Nanobody substitutions against ribosomal protein uS15

The target was small ribosomal subunit protein uS15 from Polaromonas naphthalenivorans.

Target sequence: MIAKSIKAEIVKDNARSALDTGSPEVQVGLLTGRINELMPHFKTHAKDHHGRRGLLRMVSRRRKLLDYLKSKDASRYVALIAKLGLRK

Starting nanobody (VHH) binder, numbered sequentially along the chain: QVQLQESGGGLVQPGGSLRLSCAASGFTPSNYTMSWVRQAPGEGREWVSGIFWNGGLTSYADSVKGRFTIARDNVKNTLYLLMDSLKSDDTAVYYCARIDIVRPRYDSWGQGTQVTVSS

Predicted structure:
Amino acid sequence: MIAKSIKAEIVKDNARSALDTGSPEVQVGLLTGRINELMPHFKTHAKDHHGRRGLLRMVSRRRKLLDYLKSKDASRYVALIAKLGLRK
Amino acid sequence: QVQLQESGGGLVQPGGSLRLSCAASGFTPSNYTMSWVRQAPGEGREWVSGIFWNGGLTSYADSVKGRFTIARDNVKNTLYLLMDSLKSDDTAVYYCARIDIVRPRYDSWGQGTQVTVSS
């Protein structure tokens, strides 16, 4: 689970404007934070099948949002992909 | 093997211009997104500009928009960054990088080229 202060930072970093709380960029950023938080757990806890299915659903949702953004605005897609790769 | 080699960095005065080059080998760039990423001393890495090679679609960070131009040469498999109106804030090591768009993540990096903007 992402801490509230980290979530707000992800929203700010990915927002297209100060009012943007729900765009593909914000949603992908939040999903990426959750995925990165959970992925190390499943490398060491292979028997947690319920949690692994949840992770896979998040990865799939992120791909769908990225594909949607690519089809609608390729410049935004390029920027988002490049920024996601730099997250710690 | 995939190799990315940057060149063209140097020392310039504020308001000056530079052109960075990135020679790409070991893969076909047409199916990738390529980026310039910079890192100033004591700071994290900052994305500067990117290009989806096959379509020529470009994107820029707000901090460089209007001053920098990303370009590609399909014949030489070379990525460029044309930097105009340079400021002291642009001082950094500039990296050329390839992005695996599926994961997504950077999967290949160059060694970097130093750009210093100083009077």
């Amino acid at each position: 689970m992402i801490a509230k202060s980290i979530k707000a930072e992800i929203v700010k970093d990915n927002a297209r404007s100060a009012l943007d709380t729900g765009s593909p960029e914000v949603q992908v950023g939040l999903l990426t934070g959750r995925i990165n938080e959970l992925m190390p757990h499943f490398k060491t806890h292979a028997k947690d099948h319920h949690g692994r299915r949840g992770l896979l659903r998040m990865v799939s949702r992120r791909r769908k949002l990225l594909d949607y953004l690519k089809s609608k605005d390729a410049s935004r897609y390029v920027a988002l992909i490049a920024k996601l790769g730099l997250r710690k | 093997q995939v190799q990315l080699q940057e060149s063209g960095g140097g020392l310039v005065q504020p308001g000056g211009s530079l052109r960075l080059s990135c020679a790409a080998s070991g893969f076909t760039p047409s199916n990738y997104t390529m980026s310039w990423v910079r890192q100033a001393p004591g700071e994290g890495r900052e994305w500067v500009s990117g290009i989806f090679w096959n379509g020529g679609l470009t994107s820029y960070a707000d901090s460089v928009k209007g001053r920098f131009t990303i370009a590609r040469d399909n014949v030489k498999n070379t990525l460029y960054l044309l930097m105009d109106s340079l400021k002291s804030d642009d001082t950094a090591v500039y990296y050329c990088a390839r992005i695996d768009i599926v994961r997504p993540r950077y999967d290949s990096w160059g060694q970097g080229t130093q750009v210093t903007v100083s009077s």

Nothing was measured experimentally; all structures and binding effects are computational predictions.

1. Carrying T33V+Y106E, the binder was predicted to bind far worse than the starting design, which remained the incumbent. In CDR3, Tyr106 had hydrogen-bonded to the backbone of target Ala82 and rested against target Ala82, Gly85 and Leu86, while Thr33 in CDR1 only grazed target Val78. The candidate could not be placed reliably on the target. A carboxylate probably suited that nonpolar patch poorly, although the two substitutions were not separated.

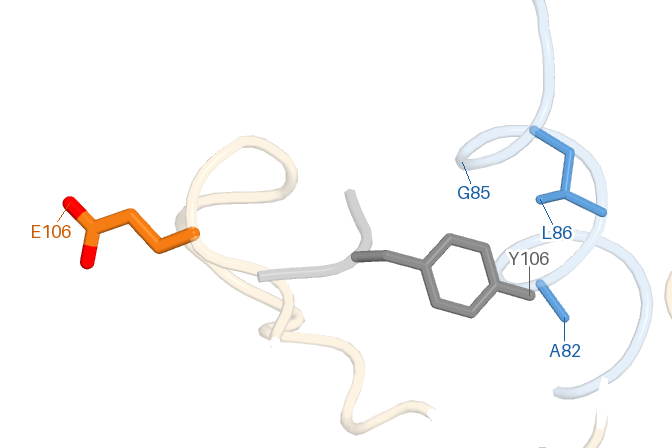
Y106E laid onto the earlier design's pose near target Ala82, Gly85 and Leu86, with the old side chain gray, the new one orange and target residues blue. Each close-up shows one of several predicted models, with close polar atoms joined by dashes; the description keeps to bonds found in a majority of the models.

2. The G55E+I101V variant was predicted to bind the target more avidly than the incumbent. Neither glycine nor glutamate at CDR2 position 55 made steady contact, and Val101 in CDR3 kept the backbone hydrogen bond that isoleucine had made to target Arg63. Binder Ser59 stopped touching target Ala79. These contacts did not explain the gain. Both substitutions were carried forward.

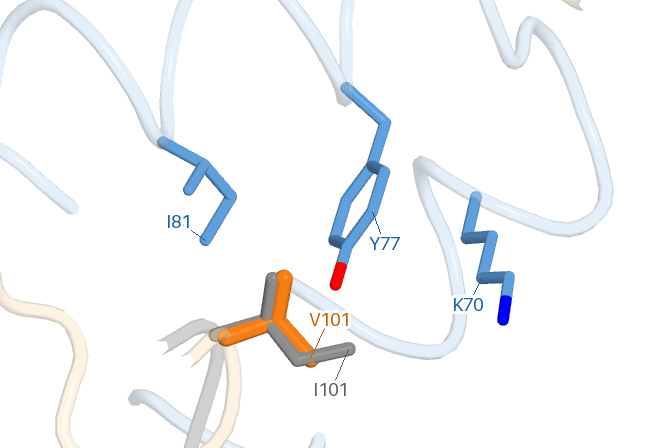
I101V with target Lys70, Tyr77 and Ile81.

3. The computed affinity with T33M roughly equalled that of the incumbent. Where threonine had skimmed target Val78, the longer methionine lay against target Val78, Ile81 and Ala82, and binder Glu55 gained a salt bridge to target Lys70. However, binder Ile99 lost contact with target Ile81, and binder Thr58 lost its backbone hydrogen bond to target Ser75. Gains and losses may have cancelled, and Thr33 stayed.

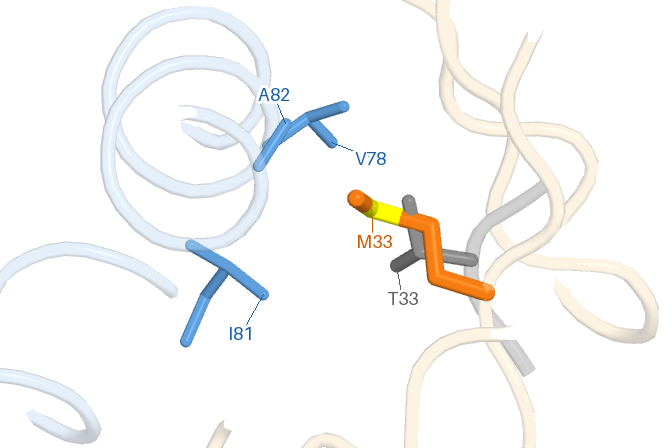
T33M with target Val78, Ile81 and Ala82.

4. With S59Y, the binder was expected to bind far worse than the incumbent. Ser59 in CDR2 had hydrogen-bonded to both the backbone and side chain of target Ser75 while fitting against that residue and target Val78. No dependable binding arrangement emerged for the candidate. Tyrosine also has a hydroxyl, but its ring presumably held that group too far out to substitute for serine's.

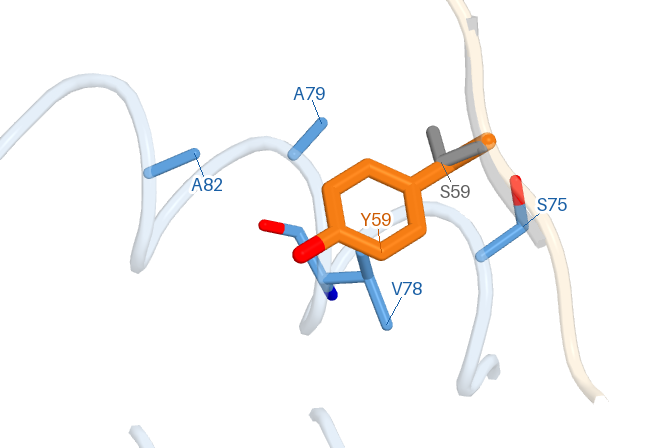
S59Y laid onto the earlier design's pose beside target Ser75, Val78, Ala79 and Ala82.

5. The S35G variant was modelled as binding less avidly than the incumbent. Ser35 in CDR1 had only brushed target Ala82, and glycine made no lasting contact. The backbone hydrogen bond from binder Thr58 to target Ser75 also disappeared. Removing the side chain may have left a small void or loosened the binder locally, and the serine was retained.

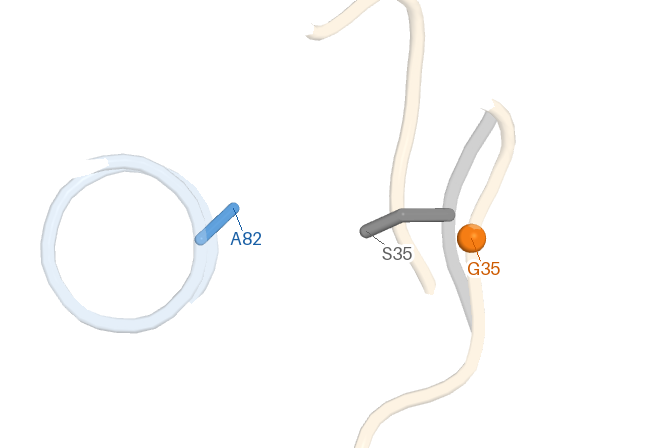
S35G beside target Ala82.

6. The predicted affinity conferred by P104I exceeded that of the incumbent. Pro104 in CDR3 had contacted target Ile81 and Leu84; isoleucine kept both and also reached target Arg62. Binder Glu55 formed a salt bridge with target Lys70, while the backbone hydrogen bonds from binder Thr58 to target Ser75 and from binder Arg103 to target Arg62 were lost. The branched hydrocarbon probably filled this largely nonpolar site more fully. This candidate became the incumbent.

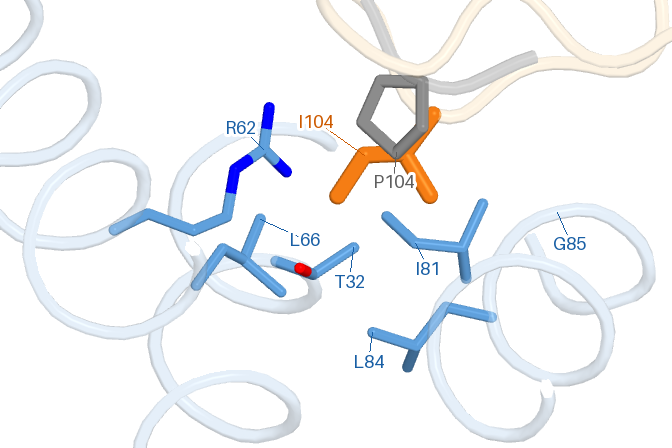
P104I among target Arg62, Leu66, Ile81 and Leu84.

7. Carrying I104E, the binder was computed to bind far worse than the incumbent. Glutamate formed a salt bridge with target Arg62 and still met target Ile81, but no longer target Leu84. Binder Thr58 regained its bond to target Ser75, yet binder Phe52 and Glu55 both left target Lys70, and binder Ile99 left target Ile81. The new charge pair apparently could not repay the cost of putting a carboxylate among hydrophobic side chains.

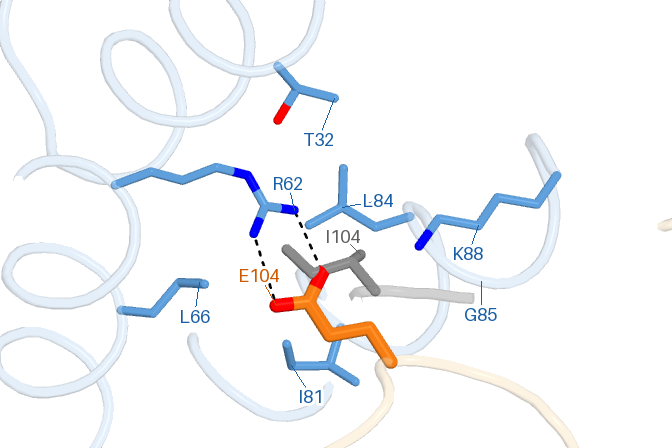
I104E among target Arg62, Leu66, Ile81 and Leu84.

8. The Y106M variant was predicted to bind about as well as the incumbent. Tyrosine's packing and its hydrogen bond to target Ala82 gave way to a bond between the backbones of binder Met106 and target Gly85. Binder Thr33, Phe52 and Leu57 picked up target Ile81, Tyr77 and Lys70, respectively, while framework Trp47 lost target Lys83. Adjustments across the interface seemed to compensate for the missing ring. The substitution was not kept.

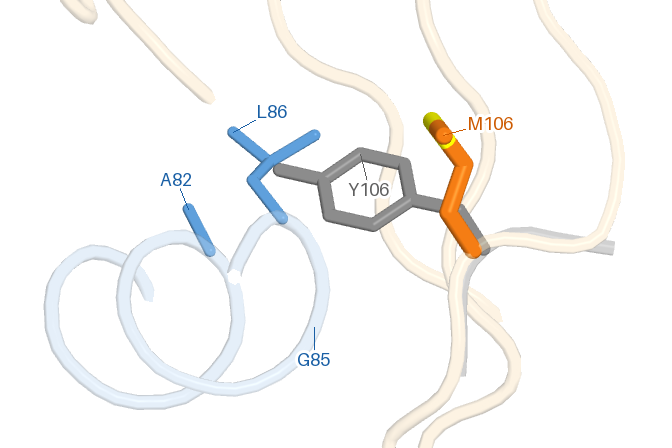
Y106M with target Ala82, Gly85 and Leu86.

9. The modelled affinity with S59Y, now tried in the Ile104 background, trailed far behind that of the incumbent. Tyrosine lay against target Ala74, Ser75 and Val78 but made none of serine's hydrogen bonds. Binder Phe52 shifted from target Lys70 to target Tyr77 and Val78, and binder Val101 reached target Ile81. The binder's Glu55 salt bridge broke, and its Leu57 lost target Ala74. The added packing appeared to be a poor trade for serine's polar fit.

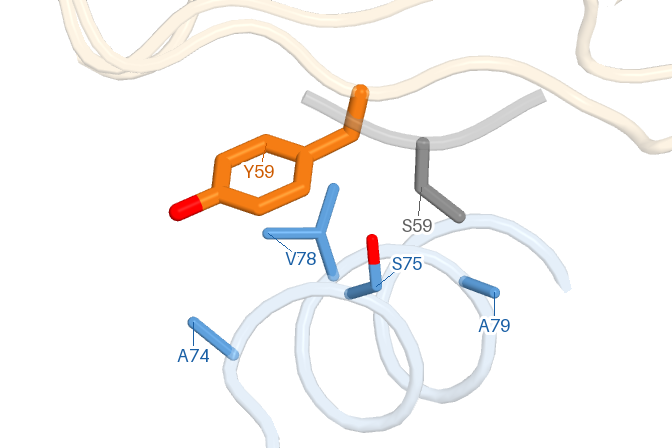
S59Y with target Ala74, Ser75, Val78 and Ala79.

10. Bearing S59T, the binder was predicted to bind worse than the incumbent. Threonine touched target Ser75, Val78 and Ala79, but despite its hydroxyl it lost the hydrogen bonds to target Ser75. Binder Phe52 gained target Val78 and binder Ile104 gained target Leu66, while binder Glu55 lost its salt bridge. Even an added methyl group may have been enough to turn the hydroxyl away from its partners.

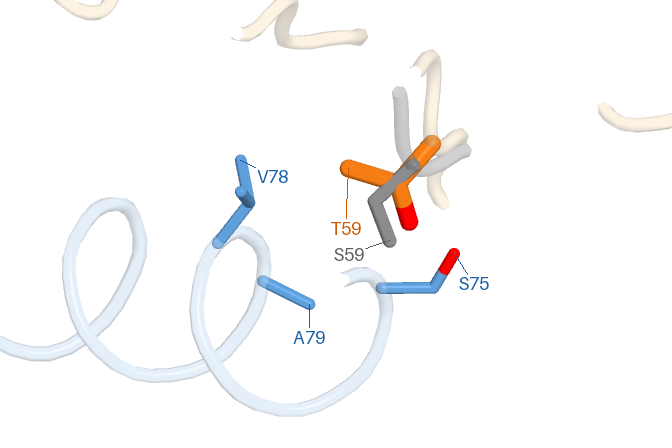
S59T with target Ser75, Val78 and Ala79.

11. The S59L variant was expected to bind far less avidly than the incumbent. No trustworthy pose was obtained, so its contacts could not be read. Leucine is larger than serine and its side chain cannot hydrogen-bond to target Ser75. Together with tyrosine and threonine, it suggested that this position needed both small size and a well-aimed hydroxyl.

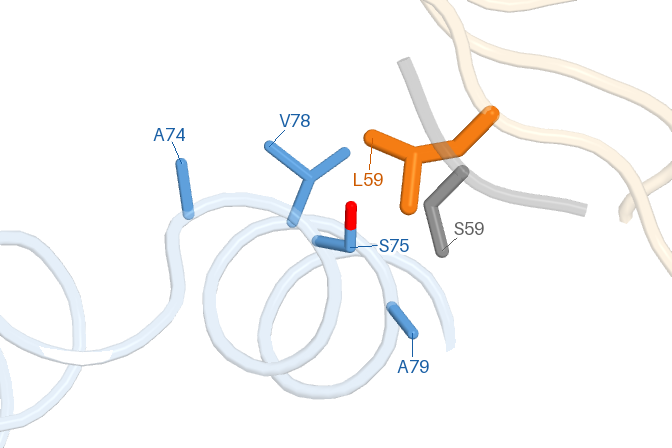
S59L with target Ala74, Ser75, Val78 and Ala79.

12. The computed affinity conferred by F52I+S59Y fell below that of the incumbent. In CDR2, Ile52 contacted target Val78, whereas phenylalanine had contacted target Lys70. Tyr59 again covered target Ala74, Ser75 and Val78 without hydrogen bonding. Binder Val101 and Ile104 gained target Ile81 and Leu66, respectively, while binder Glu55 and Leu57 lost target Lys70 and Ala74. The drop was smaller than for S59Y alone, suggesting partial compensation by Ile52, but the pair was set aside.

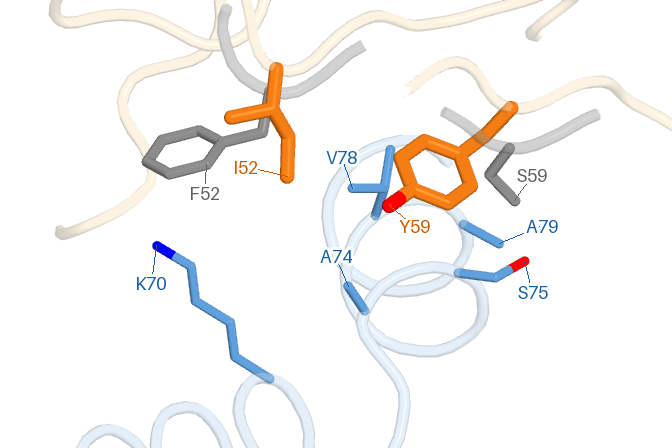
F52I+S59Y with target Lys70, Ala74, Ser75, Val78 and Ala79.

13. Carrying I99R+V101M, the binder was modelled as binding far worse than the incumbent. In CDR3, Ile99 had sat against target Ile81 and Ala82, and Val101 had lightly touched target Tyr77 and Ile81. The candidate's position on the target was too uncertain to assign contacts. A long, charged arginine facing that hydrophobic surface was a plausible cause, though the methionine could have contributed.

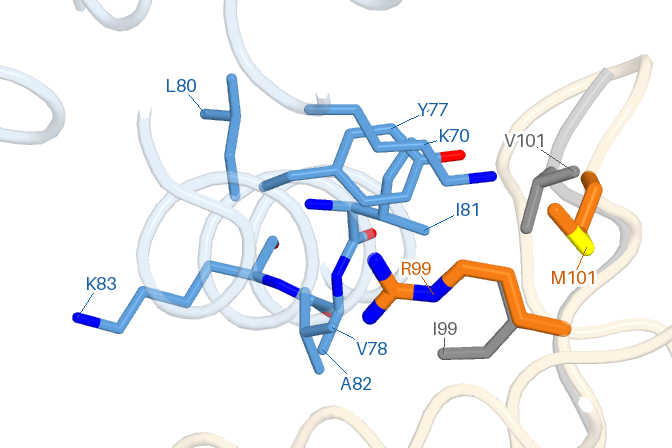
I99R+V101M laid onto the earlier design's pose near target Tyr77, Val78, Ile81 and Ala82.

14. The variant with F52I alone was predicted to bind more avidly than the incumbent. Phenylalanine had leaned on target Lys70, whereas isoleucine settled against target Tyr77 and Val78. Binder Val101 gained contact with target Ile81, and binder Ser59 kept its hydrogen bonds. The compact, branched side chain probably fitted the nonpolar helix face better than the ring had. F52I was carried forward.

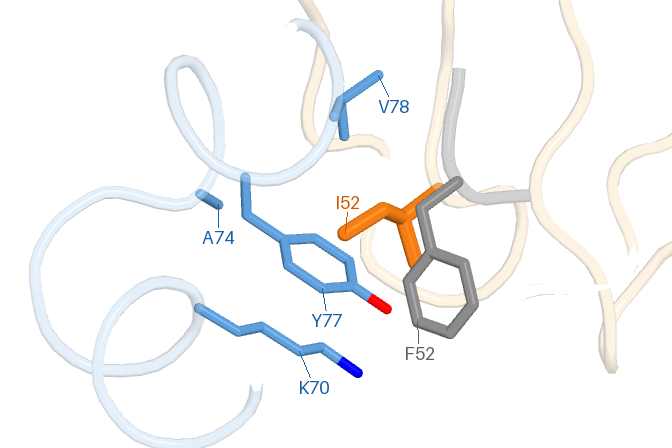
F52I with target Lys70, Ala74, Tyr77 and Val78.

15. The predicted affinity with V101P+Y106L trailed that of the incumbent. Proline exchanged valine's contact with target Ile81 for a backbone hydrogen bond to target Arg63. Leucine kept target Leu86 and bonded backbone to backbone with target Gly85, but gave up tyrosine's hold on target Ala82. Binder Ile104 gained target Leu66, while framework Arg45 and Trp47 lost target Leu86 and Lys83, respectively. Sparser packing may explain the decline, which could not be assigned to either substitution.

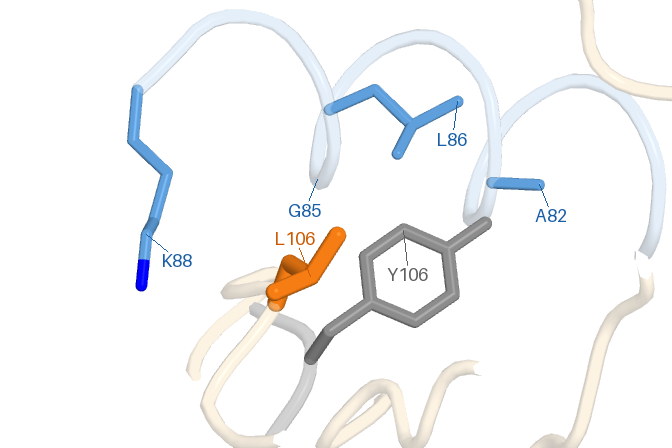
Y106L with target Ala82, Gly85, Leu86 and Lys88.

16. With I52W, the binder was computed to bind worse than the incumbent. Isoleucine's close fit against target Tyr77 and Val78 was replaced by glancing contact with target Lys70 and Val78, and binder Glu55 lost its salt bridge. Tryptophan and phenylalanine had now both ranked below isoleucine, which suggested that large, flat rings sat poorly here.

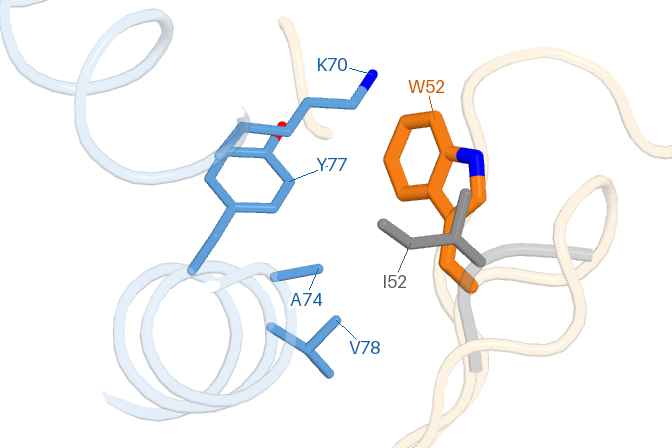
I52W with target Lys70, Ala74, Tyr77 and Val78.

17. The R105Y+Y106W variant was expected to bind less avidly than the incumbent. CDR3 position 105 stayed peripheral, grazing target Lys88 instead of target Gly85. Tryptophan reproduced tyrosine's hydrogen bond and its contacts with target Ala82, Gly85 and Leu86, so local contacts offered little explanation. Further away, binder Thr33 gained target Val78, but binder Ile99 lost target Ala82 and binder Glu55 lost its salt bridge. The pair may have shifted how the binder sat.

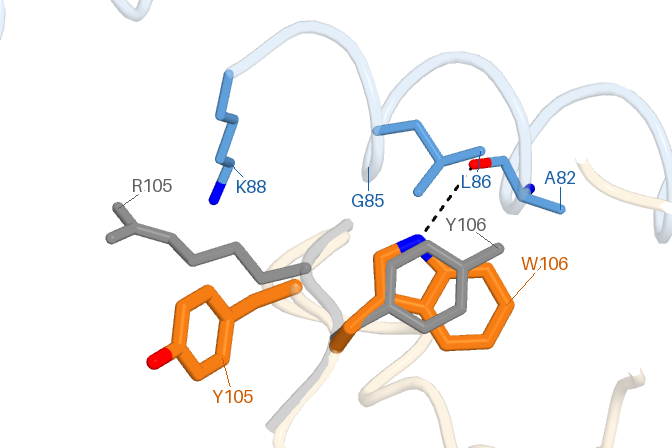
R105Y+Y106W with target Ala82, Gly85, Leu86 and Lys88.

18. The modelled affinity conferred by E55Q+Y106M approximately matched that of the incumbent. Neutral glutamine reduced the salt bridge with target Lys70 to a faint contact. Methionine lay against target Ala82 and Leu86 without tyrosine's hydrogen bond, and binder Thr33 and Ile104 gained target Val78 and Leu66, respectively. Since Y106M alone had changed little in an earlier background, the salt bridge probably added little as well. Neither substitution was adopted.

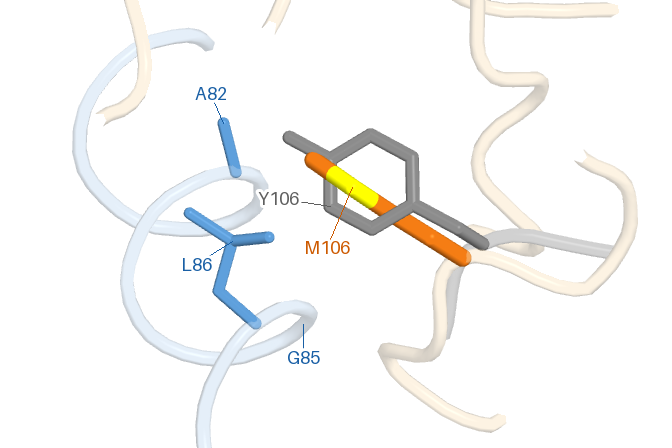
Y106M beside target Ala82, Gly85 and Leu86.

The best design overall was candidate 14, which carried G55E+I101V+P104I+F52I. It was predicted to bind far better than the starting design, and its interface was modelled with moderate confidence.

Final sequence: QVQLQESGGGLVQPGGSLRLSCAASGFTPSNYTMSWVRQAPGEGREWVSGIIWNEGLTSYADSVKGRFTIARDNVKNTLYLLMDSLKSDDTAVYYCARIDVVRIRYDSWGQGTQVTVSS

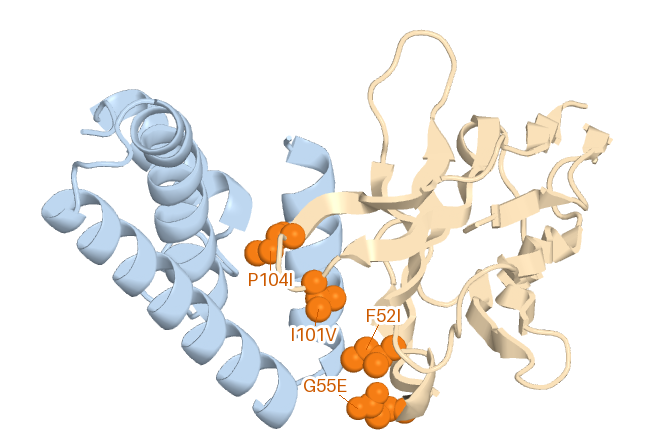
The whole final complex, with the target pale blue, the binder pale orange and side chains that differ from the start as orange spheres.

The predictions favored a mostly hydrophobic binder surface covering the target's helical stretch from Ala74 to Leu86. The clearest gains came from branched aliphatic side chains: binder Ile52 against target Tyr77 and Val78, and binder Ile104 against target Arg62, Ile81 and Leu84. Binder Thr33, Ile99 and Val101 gathered around target Ile81, and binder Leu57 met target Ala74. The framework also took part, with Trp47 over target Ala79, Ala82 and Lys83, and binder Val37, Arg45 and Trp109 around target Leu86.

The strictest polar preference was for serine at binder position 59, hydrogen-bonded to target Ser75. Binder position 106 accepted tyrosine or methionine, and the salt bridge from binder Glu55 to target Lys70 appeared dispensable. On the binder, the predictions disfavored larger residues at 59, aromatic rings at 52, glycine at 35 and glutamate at 104, even though that glutamate found an opposite charge. Charged residues at 99 and 106 also looked worth avoiding, although each was tried only alongside another substitution.